# An antibody Fv against a flea replication factor A subunit

The target was putative replication factor A protein 3 from fleas (Pulicidae). The binding site spanned a helix, several strands and neighbouring loops.

Target sequence: MTVKKANGAYMRTCNGMVSLTGLVNNVDSSGRYLNIETTDKINVKVVLNEPLSEALHGWVEIVGQPMGKDTINCSQYVIIQAEKDAEEFDVKAYNYLVHLLNNAHDAFLFEP

Starting Fv: VH: EVKLHQSGAELVNPGASVKISCKAPGYNLAQYYIEWVKQRPGHGLEWIGEILSVKDKINYNEKFKDKATFTADTSSNTAYMQLSSLTSDDSAVYYCAKGSYDYWGQGTTVTVSS VL: DIELTQSPSSMYASLGERVTITCKASQDIRSYLNWFQQKPGKSPKTLIYHANKLQDGVPSRFSGSGSGQDYSLIISSLEFEDMGIYYCLQDYSDPETFGGGTKLELK

In silico complex, binder last:
Amino acid sequence: MTVKKANGAYMRTCNGMVSLTGLVNNVDSSGRYLNIETTDKINVKVVLNEPLSEALHGWVEIVGQPMGKDTINCSQYVIIQAEKDAEEFDVKAYNYLVHLLNNAHDAFLFEP
Amino acid sequence: EVKLHQSGAELVNPGASVKISCKAPGYNLAQYYIEWVKQRPGHGLEWIGEILSVKDKINYNEKFKDKATFTADTSSNTAYMQLSSLTSDDSAVYYCAKGSYDYWGQGTTVTVSS
Amino acid sequence: DIELTQSPSSMYASLGERVTITCKASQDIRSYLNWFQQKPGKSPKTLIYHANKLQDGVPSRFSGSGSGQDYSLIISSLEFEDMGIYYCLQDYSDPETFGGGTKLELK
Repeated sequence: MTVKKANGAYMRTCNGMVSLTGLVNNVDSSGRYLNIETTDKINVKVVLNEPLSEALHGWVEIVGQPMGKDTINCSQYVIIQAEKDAEEFDVKAYNYLVHLLNNAHDAFLFEP
Repeated sequence: EVKLHQSGAELVNPGASVKISCKAPGYNLAQYYIEWVKQRPGHGLEWIGEILSVKDKINYNEKFKDKATFTADTSSNTAYMQLSSLTSDDSAVYYCAKGSYDYWGQGTTVTVSS
Repeated sequence: DIELTQSPSSMYASLGERVTITCKASQDIRSYLNWFQQKPGKSPKTLIYHANKLQDGVPSRFSGSGSGQDYSLIISSLEFEDMGIYYCLQDYSDPETFGGGTKLELK
């Protein structure tokens, strides 16, 4: 199954599963969802399969189904480990890649 | 619990303007789509449009583009909708909502007098 | 604009009855359909998002189904507090559009 890379803006136009990267702002008190700031500065609520028992910080990749403009149902997530090096994640490069993948239909073949 | 709080009811003259506020004290409003919705008795619900302040993006329903103007003030964490050139057709309850509609404002009744 | 046609426009139902409300879109909206309940004098409240996902805090007697152009809201066993007006909304394409509403009254 092919998963499309997105940011907050492009998540809204994607059909099916996406990969969304963002910086964790907080975990709600129930531990059932995260608020992340996407690479393009949009807040997205991430609905988790299992409650988290601790605060989560740093960059994460969310693979899941968009449920609207600002909500994603998380199938799985990966902590992008840039420990004390938040600047290792190149937000501009990520957003450029997302732009290319969503606007380069003539140059690439994509499987649905 | 995060809530949206709207300004109070307005009684206004035809031809005037009104500005409705929508506050979001529990979160940074600039990072969310804020939706504006009109409800008239007998006409159901109509989407007026939306604003996403962090991207300087505003989408208006074409029906309302000459009627409504959206702004936001990030320092006060408040979104605004101004309605201009008011007529009796503009008498309605107006709502703001978060983009996924999990939270709605309490509504602002606008009454355009004769 | 995508038109949403809700049926019925109003109905009476008895406590414990299974209630089904339908929403038909004028084109494929890819499950970007939401259901709301509005009680008299109150703001709308989300029940179902993305066609079949139950909003937190909403009783499990509510469910949604459908895809493409045809969607349904189901109340498995009607309770007194379920009286009100129900709306569908598509947020697939701008402008977002609402259905005409379904008034649910207790028999």

All structures and outcomes were computed, and none was confirmed by experiment. Numbering is sequential along each chain.

In the starting design, acidic side chains from both antibody chains paired with target R12 and K69. Heavy-chain CDR-H1 lay against target N43, CDR-H3 reached target D70, and the light chain covered target M67.

## CDR-H3 and the neighbouring loops

The first variant combined heavy-chain K55L and S100D with light-chain K53H, and its predicted interaction with the target benefited. Heavy-chain S100 had hydrogen-bonded to target D70. The aspartate bonded to the target backbone at K69, D70 and T71 and to the T71 side chain, which may have outweighed the nearby like charge of D70. Heavy-chain L55 exchanged a salt bridge to target D40 for packing against A9, while light-chain H53 kept the contact with target M67. All three substitutions were carried forward.

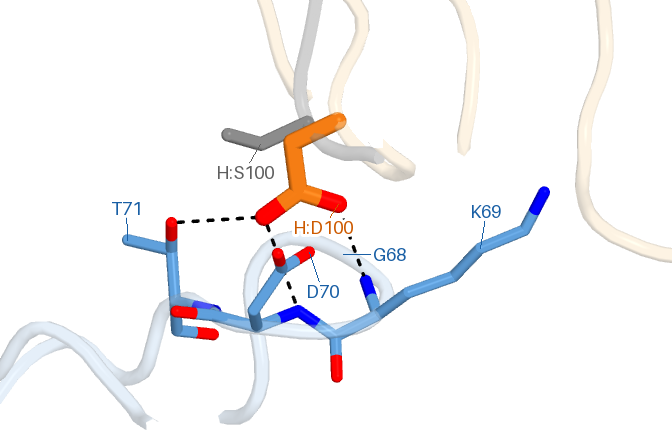
Heavy-chain S100D is shown with the old side chain gray, the new one orange and target G68, K69, D70 and T71 blue. In every panel, a dashed line is a polar contact in that particular model; some don't hold up in repeat predictions, and the text doesn't count them.

The variant with heavy-chain I34L and light-chain Y32F had higher predicted affinity than the best design so far. Without its hydroxyl, the light-chain ring lost a hydrogen bond to the target P66 backbone and shifted from M67 and G68 to N15 and P66. Light-chain Y92 gained a hydrogen bond to target N15, although heavy-chain K98 lost its salt bridge to target D70. Heavy-chain residue 34 made no steady target contact in either form, but an indirect contribution remained possible. Both substitutions were kept.

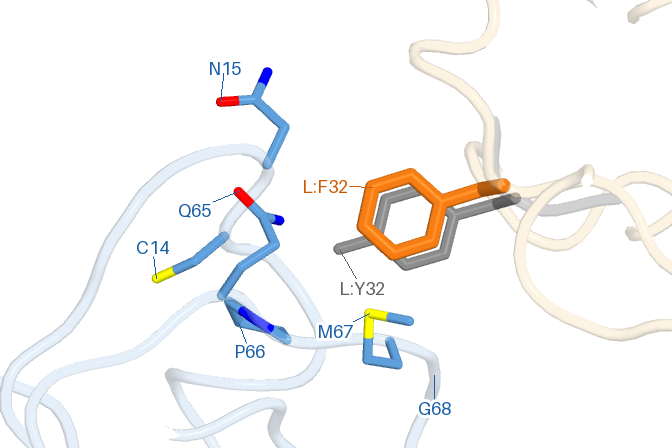
Light-chain Y32F is shown with target N15, P66, M67 and G68.

With heavy-chain Y32F, V54I and L55G in place, the target was predicted to be engaged less well. F32 still lay against target N43 but no longer against D70, I54 met target K41 as valine had, and G55 gave up the leucine's glancing contacts. Heavy-chain Q31 also lost side-chain contact with target N43. The missing hydroxyl or a more flexible CDR-H2 could have been responsible. The variant was discarded.

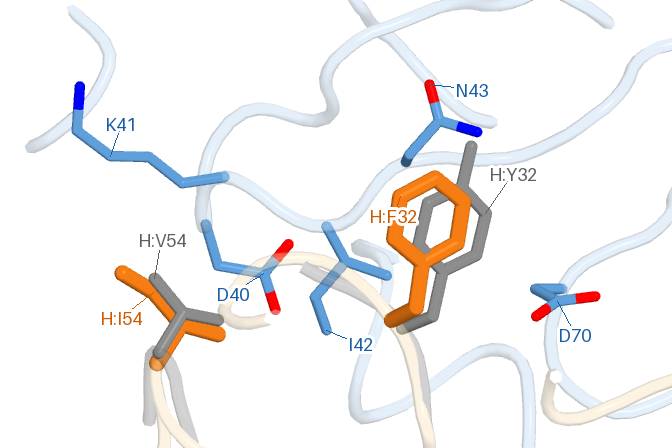
Heavy-chain V54I and Y32F appear beside target K41, N43 and D70.

Heavy-chain L55F and D100H were introduced next, and the outcome was a large decline in predicted binding. The Fv could not be placed reliably, so new contacts offered no explanation. Histidine may have fitted poorly where aspartate had bonded to the target backbone, but the phenylalanine could not be excluded as a cause. Neither was kept.

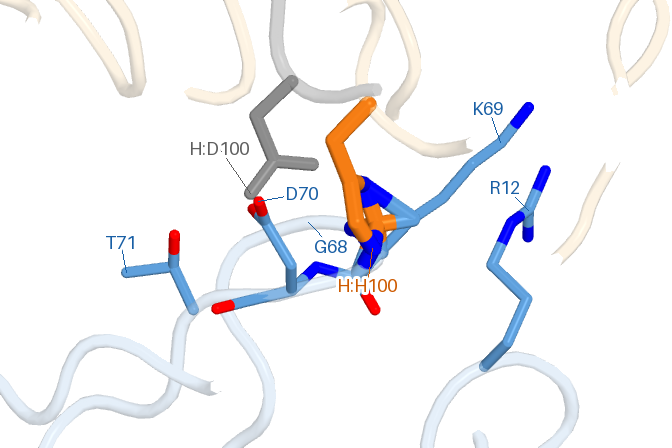
Heavy-chain D100H is shown with target R12, K69, D70 and T71.

For modelled binding, heavy-chain G99R and D100P with light-chain D56S were very harmful and were dropped. No dependable arrangement emerged. Previously, the heavy-chain G99 backbone had hydrogen-bonded to target K69, and light-chain D56 to target Y33. A bulky arginine beside a proline, which restricts the backbone and lacks an amide hydrogen, plausibly distorted CDR-H3.

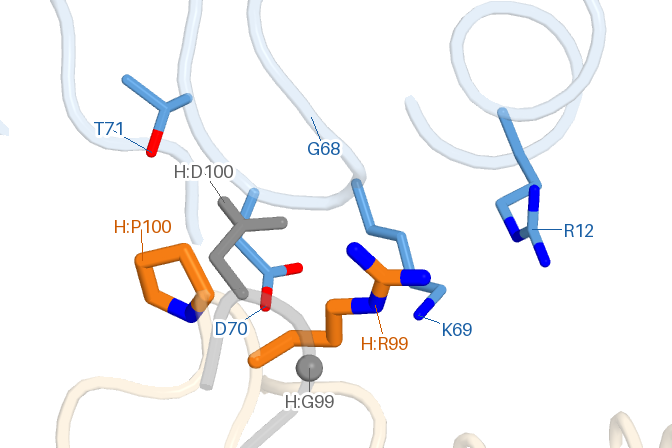
Heavy-chain D100P and G99R are laid onto the earlier design's pose beside target K69, D70 and T71.

## The aromatic contacts and CDR-H1

Heavy-chain K57Y and light-chain H50W, examined together, left predicted binding about the same. The tryptophan kept the contact with target M67, reached Q65 and hydrogen-bonded to the P66 backbone. However, hydrogen bonds to target N43 and N15 disappeared elsewhere, and heavy-chain Y57 lost a marginal contact with target A9. Gains and losses may have cancelled, and the best design so far stood.

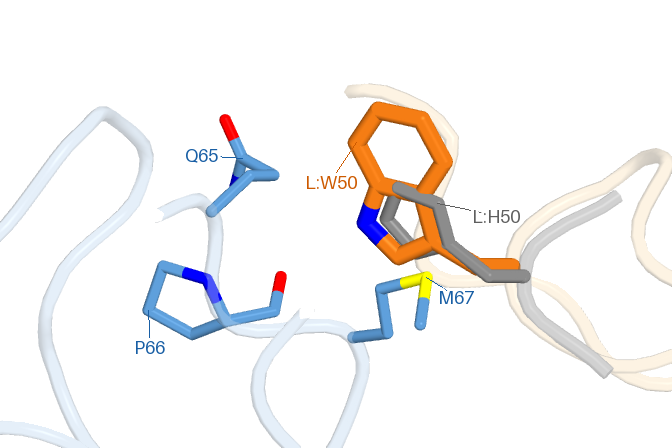
Light-chain H50W appears with target Q65, P66 and M67.

In the variant carrying heavy-chain Y33I with light-chain Y49T and Y92F, the predicted interaction suffered greatly. The isoleucine still touched target R12 and K69, but the threonine did not reach target M67, and the phenylalanine could not hydrogen-bond to target N15. Aromatic faces attract cationic side chains, so isoleucine may have preserved contact while losing useful chemistry. The variant was set aside.

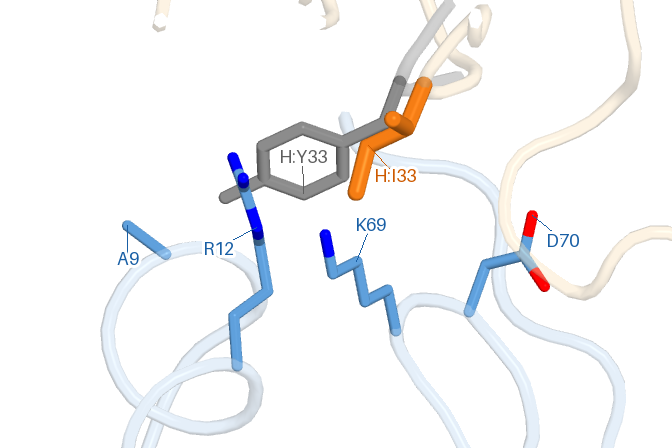
Heavy-chain Y33I is shown with target A9, R12, K69 and D70.

The variant pairing heavy-chain Q31L with light-chain F32T had far lower predicted affinity and was rejected. Its placement was uncertain. The glutamine side chain had hydrogen-bonded to target E37, N43 and the K41 backbone, which a leucine side chain cannot do, while threonine removed the ring that had rested on target N15 and P66. Either loss could have mattered.

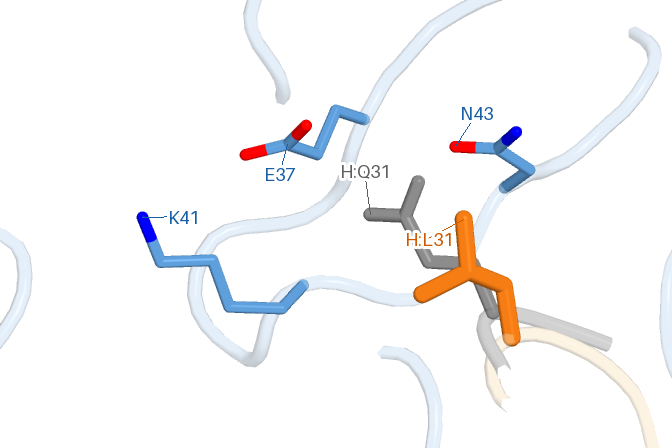
Heavy-chain Q31L appears beside target E37, K41 and N43.

## The acidic residues around target K69

With heavy-chain E50T and D100E in place, modelled engagement was worse than in the best design so far. T50 lost the salt bridges to target R12 and K69. E100, one methylene longer than aspartate, lost the hydrogen bonds to target T71 yet remained near the like charge of D70, suggesting continued repulsion with less compensation. Neither was retained.

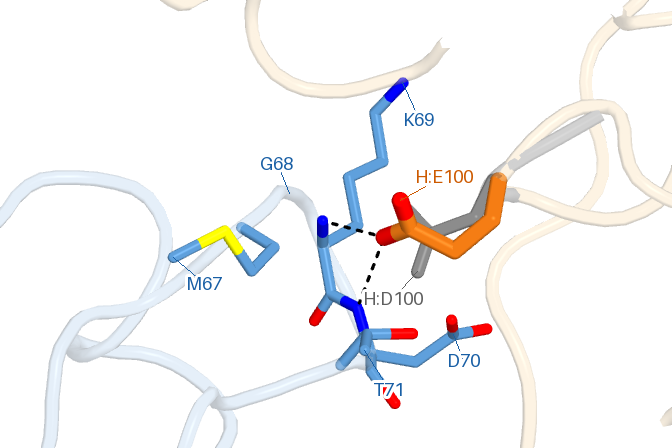
Heavy-chain D100E is shown with target G68, K69, D70 and T71.

Heavy-chain Q31E and E35W came next and brought a steep decline in predicted binding. No trustworthy placement resulted. Glutamate at position 31 would lack the amide's hydrogen-bond donor and face acidic target E37. Tryptophan at position 35 would remove a salt bridge to target K69 and might crowd it. Both were dropped.

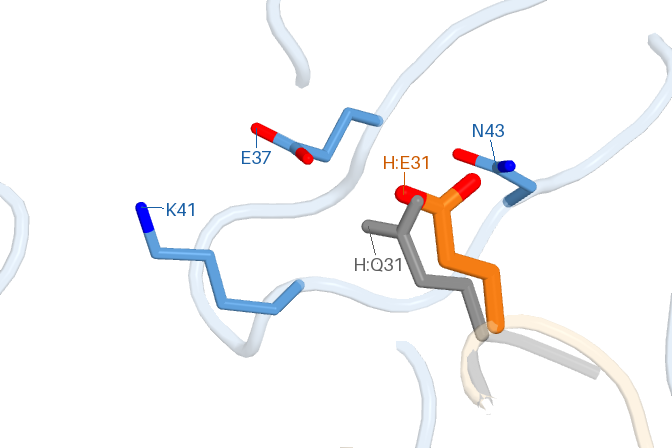
Heavy-chain Q31E is overlaid on the earlier design's pose with target E37, K41 and N43.

For predicted binding, light-chain F32L, D56E and E96S were harmful. The leucine lay against target M67 and G68 instead of N15 and P66, and light-chain Y92 also left target N15. Light-chain E56 lost the hydrogen bond to target Y33, and S96 the salt bridges to target R12 and K69. A new bridge from light-chain D91 to target K69 apparently did not compensate, and the variant was discarded.

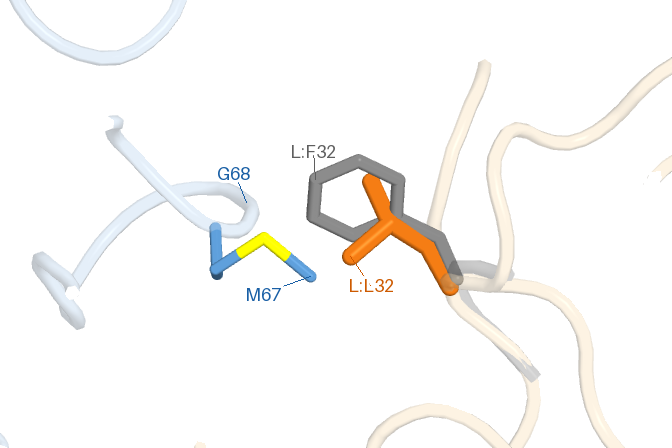
Light-chain F32L appears with target M67 and G68, with the old binder laid onto the new pose.

A variant with heavy-chain E50Y and light-chain H50F was predicted to bind about as well as the best design so far. The tyrosine replaced salt bridges to target R12 and K69 with packing against K69, while the phenylalanine covered target Q65 as well as M67. The charge at heavy-chain position 50 thus seemed dispensable in this combination. The variant was not adopted.

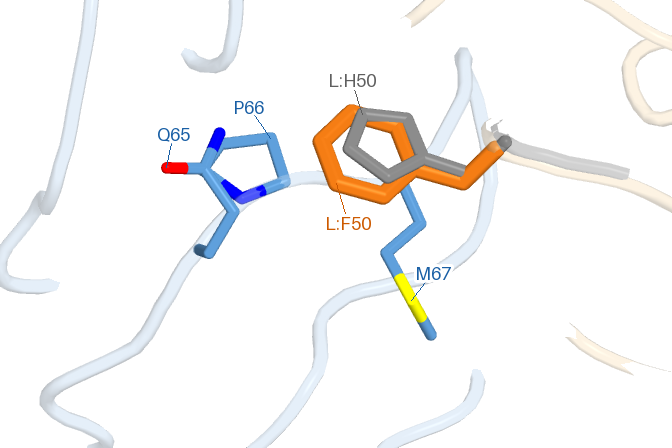
Light-chain H50F is shown with target Q65, P66 and M67.

## The first and third CDRs of both chains

When heavy-chain Y32N was combined with light-chain R30L, the predicted interaction suffered severely. The complex could not be modelled with confidence. The tyrosine had rested against target N43 and D70, whereas the arginine had only grazed target N15, making loss of the ring the likelier, though unproven, cause. Neither substitution was kept.

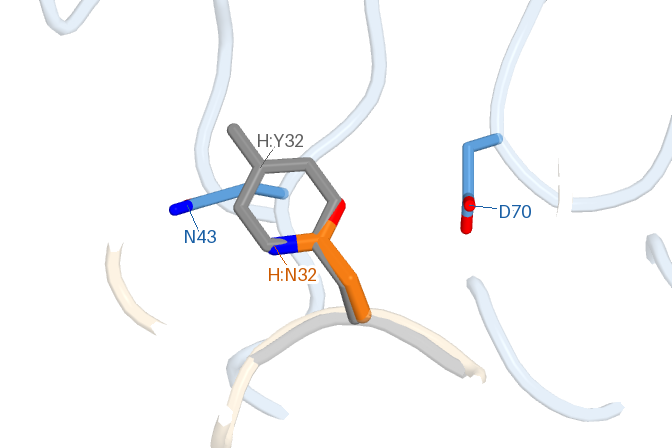
Heavy-chain Y32N is laid onto the earlier design's pose beside target N43 and D70.

The variant combining heavy-chain D100Q with light-chain R30D and D91G had higher predicted affinity. The glutamine hydrogen-bonded to target T71 and the backbone of M67, K69 and D70, without placing a negative charge beside D70. Heavy-chain K98 regained its salt bridge to that aspartate, consistent with relieved repulsion. Light-chain residue 30 still only brushed target N15, and G91 lost faint contacts with target R12 and K69. A few polar contacts lapsed elsewhere, including the bridge from light-chain E96 to target R12. The contributions could not be separated, and all three substitutions were carried forward.

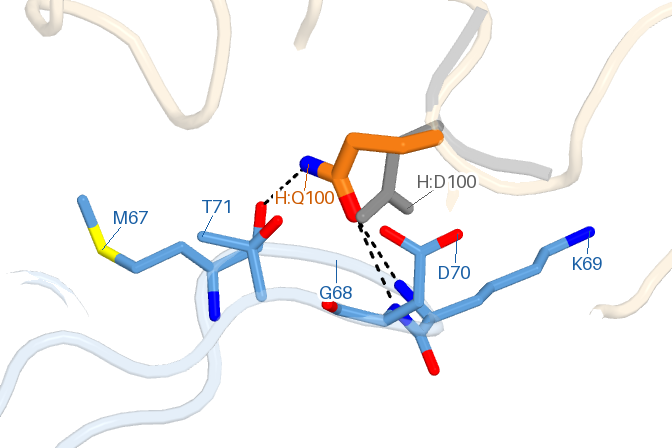
Heavy-chain D100Q appears with target M67, G68, K69, D70 and T71.

With heavy-chain Q100W and light-chain Y92D and E96Y in place, predicted engagement was far worse. The tryptophan only skimmed target G68, K69 and D70, losing the glutamine's hydrogen bonds. Light-chain Y96 replaced the salt bridge to target K69 with a hydrogen bond and packing, and D92 left target N15 while its backbone bonded to target R12. Weaker polar anchoring around K69 was a plausible cause, and the variant was rejected.

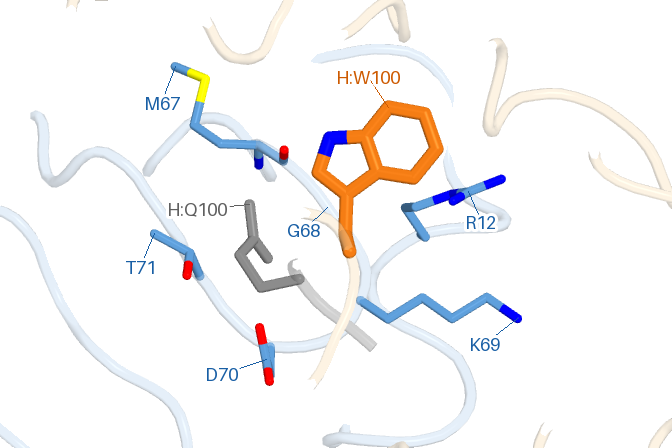
Heavy-chain Q100W is shown with target G68, K69, D70 and T71.

## What the target wanted from a binder

The best design overall carried heavy-chain I34L, K55L and S100Q with light-chain R30D, Y32F, K53H and D91G. It was predicted to bind far better than the starting Fv, with a confidently modelled interface.

Final Fv: VH: EVKLHQSGAELVNPGASVKISCKAPGYNLAQYYLEWVKQRPGHGLEWIGEILSVLDKINYNEKFKDKATFTADTSSNTAYMQLSSLTSDDSAVYYCAKGQYDYWGQGTTVTVSS VL: DIELTQSPSSMYASLGERVTITCKASQDIDSFLNWFQQKPGKSPKTLIYHANHLQDGVPSRFSGSGSGQDYSLIISSLEFEDMGIYYCLQGYSDPETFGGGTKLELK

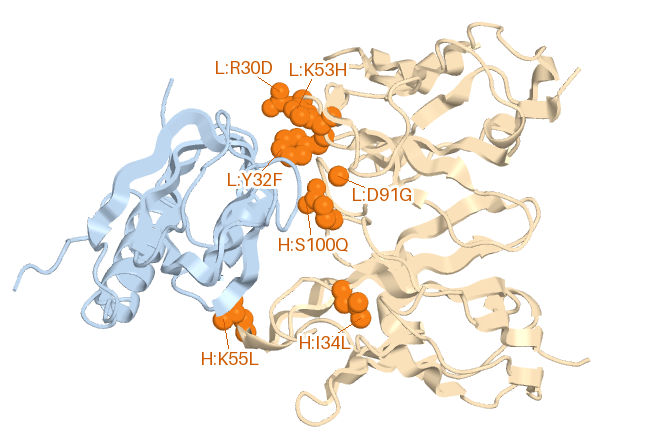
The final complex is shown with the target pale blue, the binder pale orange and side chains that differ from the start as orange spheres.

The predictions favored a polar grip on the target segment from M67 to T71. Heavy-chain position 100 was best served by a hydrogen-bonding side chain, with neutral glutamine in the best design, alongside heavy-chain K98 facing target D70. Heavy-chain E35 and E50 and light-chain D94 and E96 complemented the basic patch of target R12 and K69, although tyrosine was tolerated at heavy-chain position 50.

Around this centre, the predictions favored an amide at heavy-chain position 31, tyrosines at heavy-chain positions 32 and 33, and light-chain rings at positions 32 and 92 against target N15 and at 49 and 50 against target M67. Larger rings at light-chain position 50 brought no evident gain.

The predictions argued against histidine, proline, glutamate or tryptophan at heavy-chain position 100, against stripping away the contacting rings, and against replacing heavy-chain E35 or light-chain E96. Because every variant combined substitutions, each of these preferences remained an inference.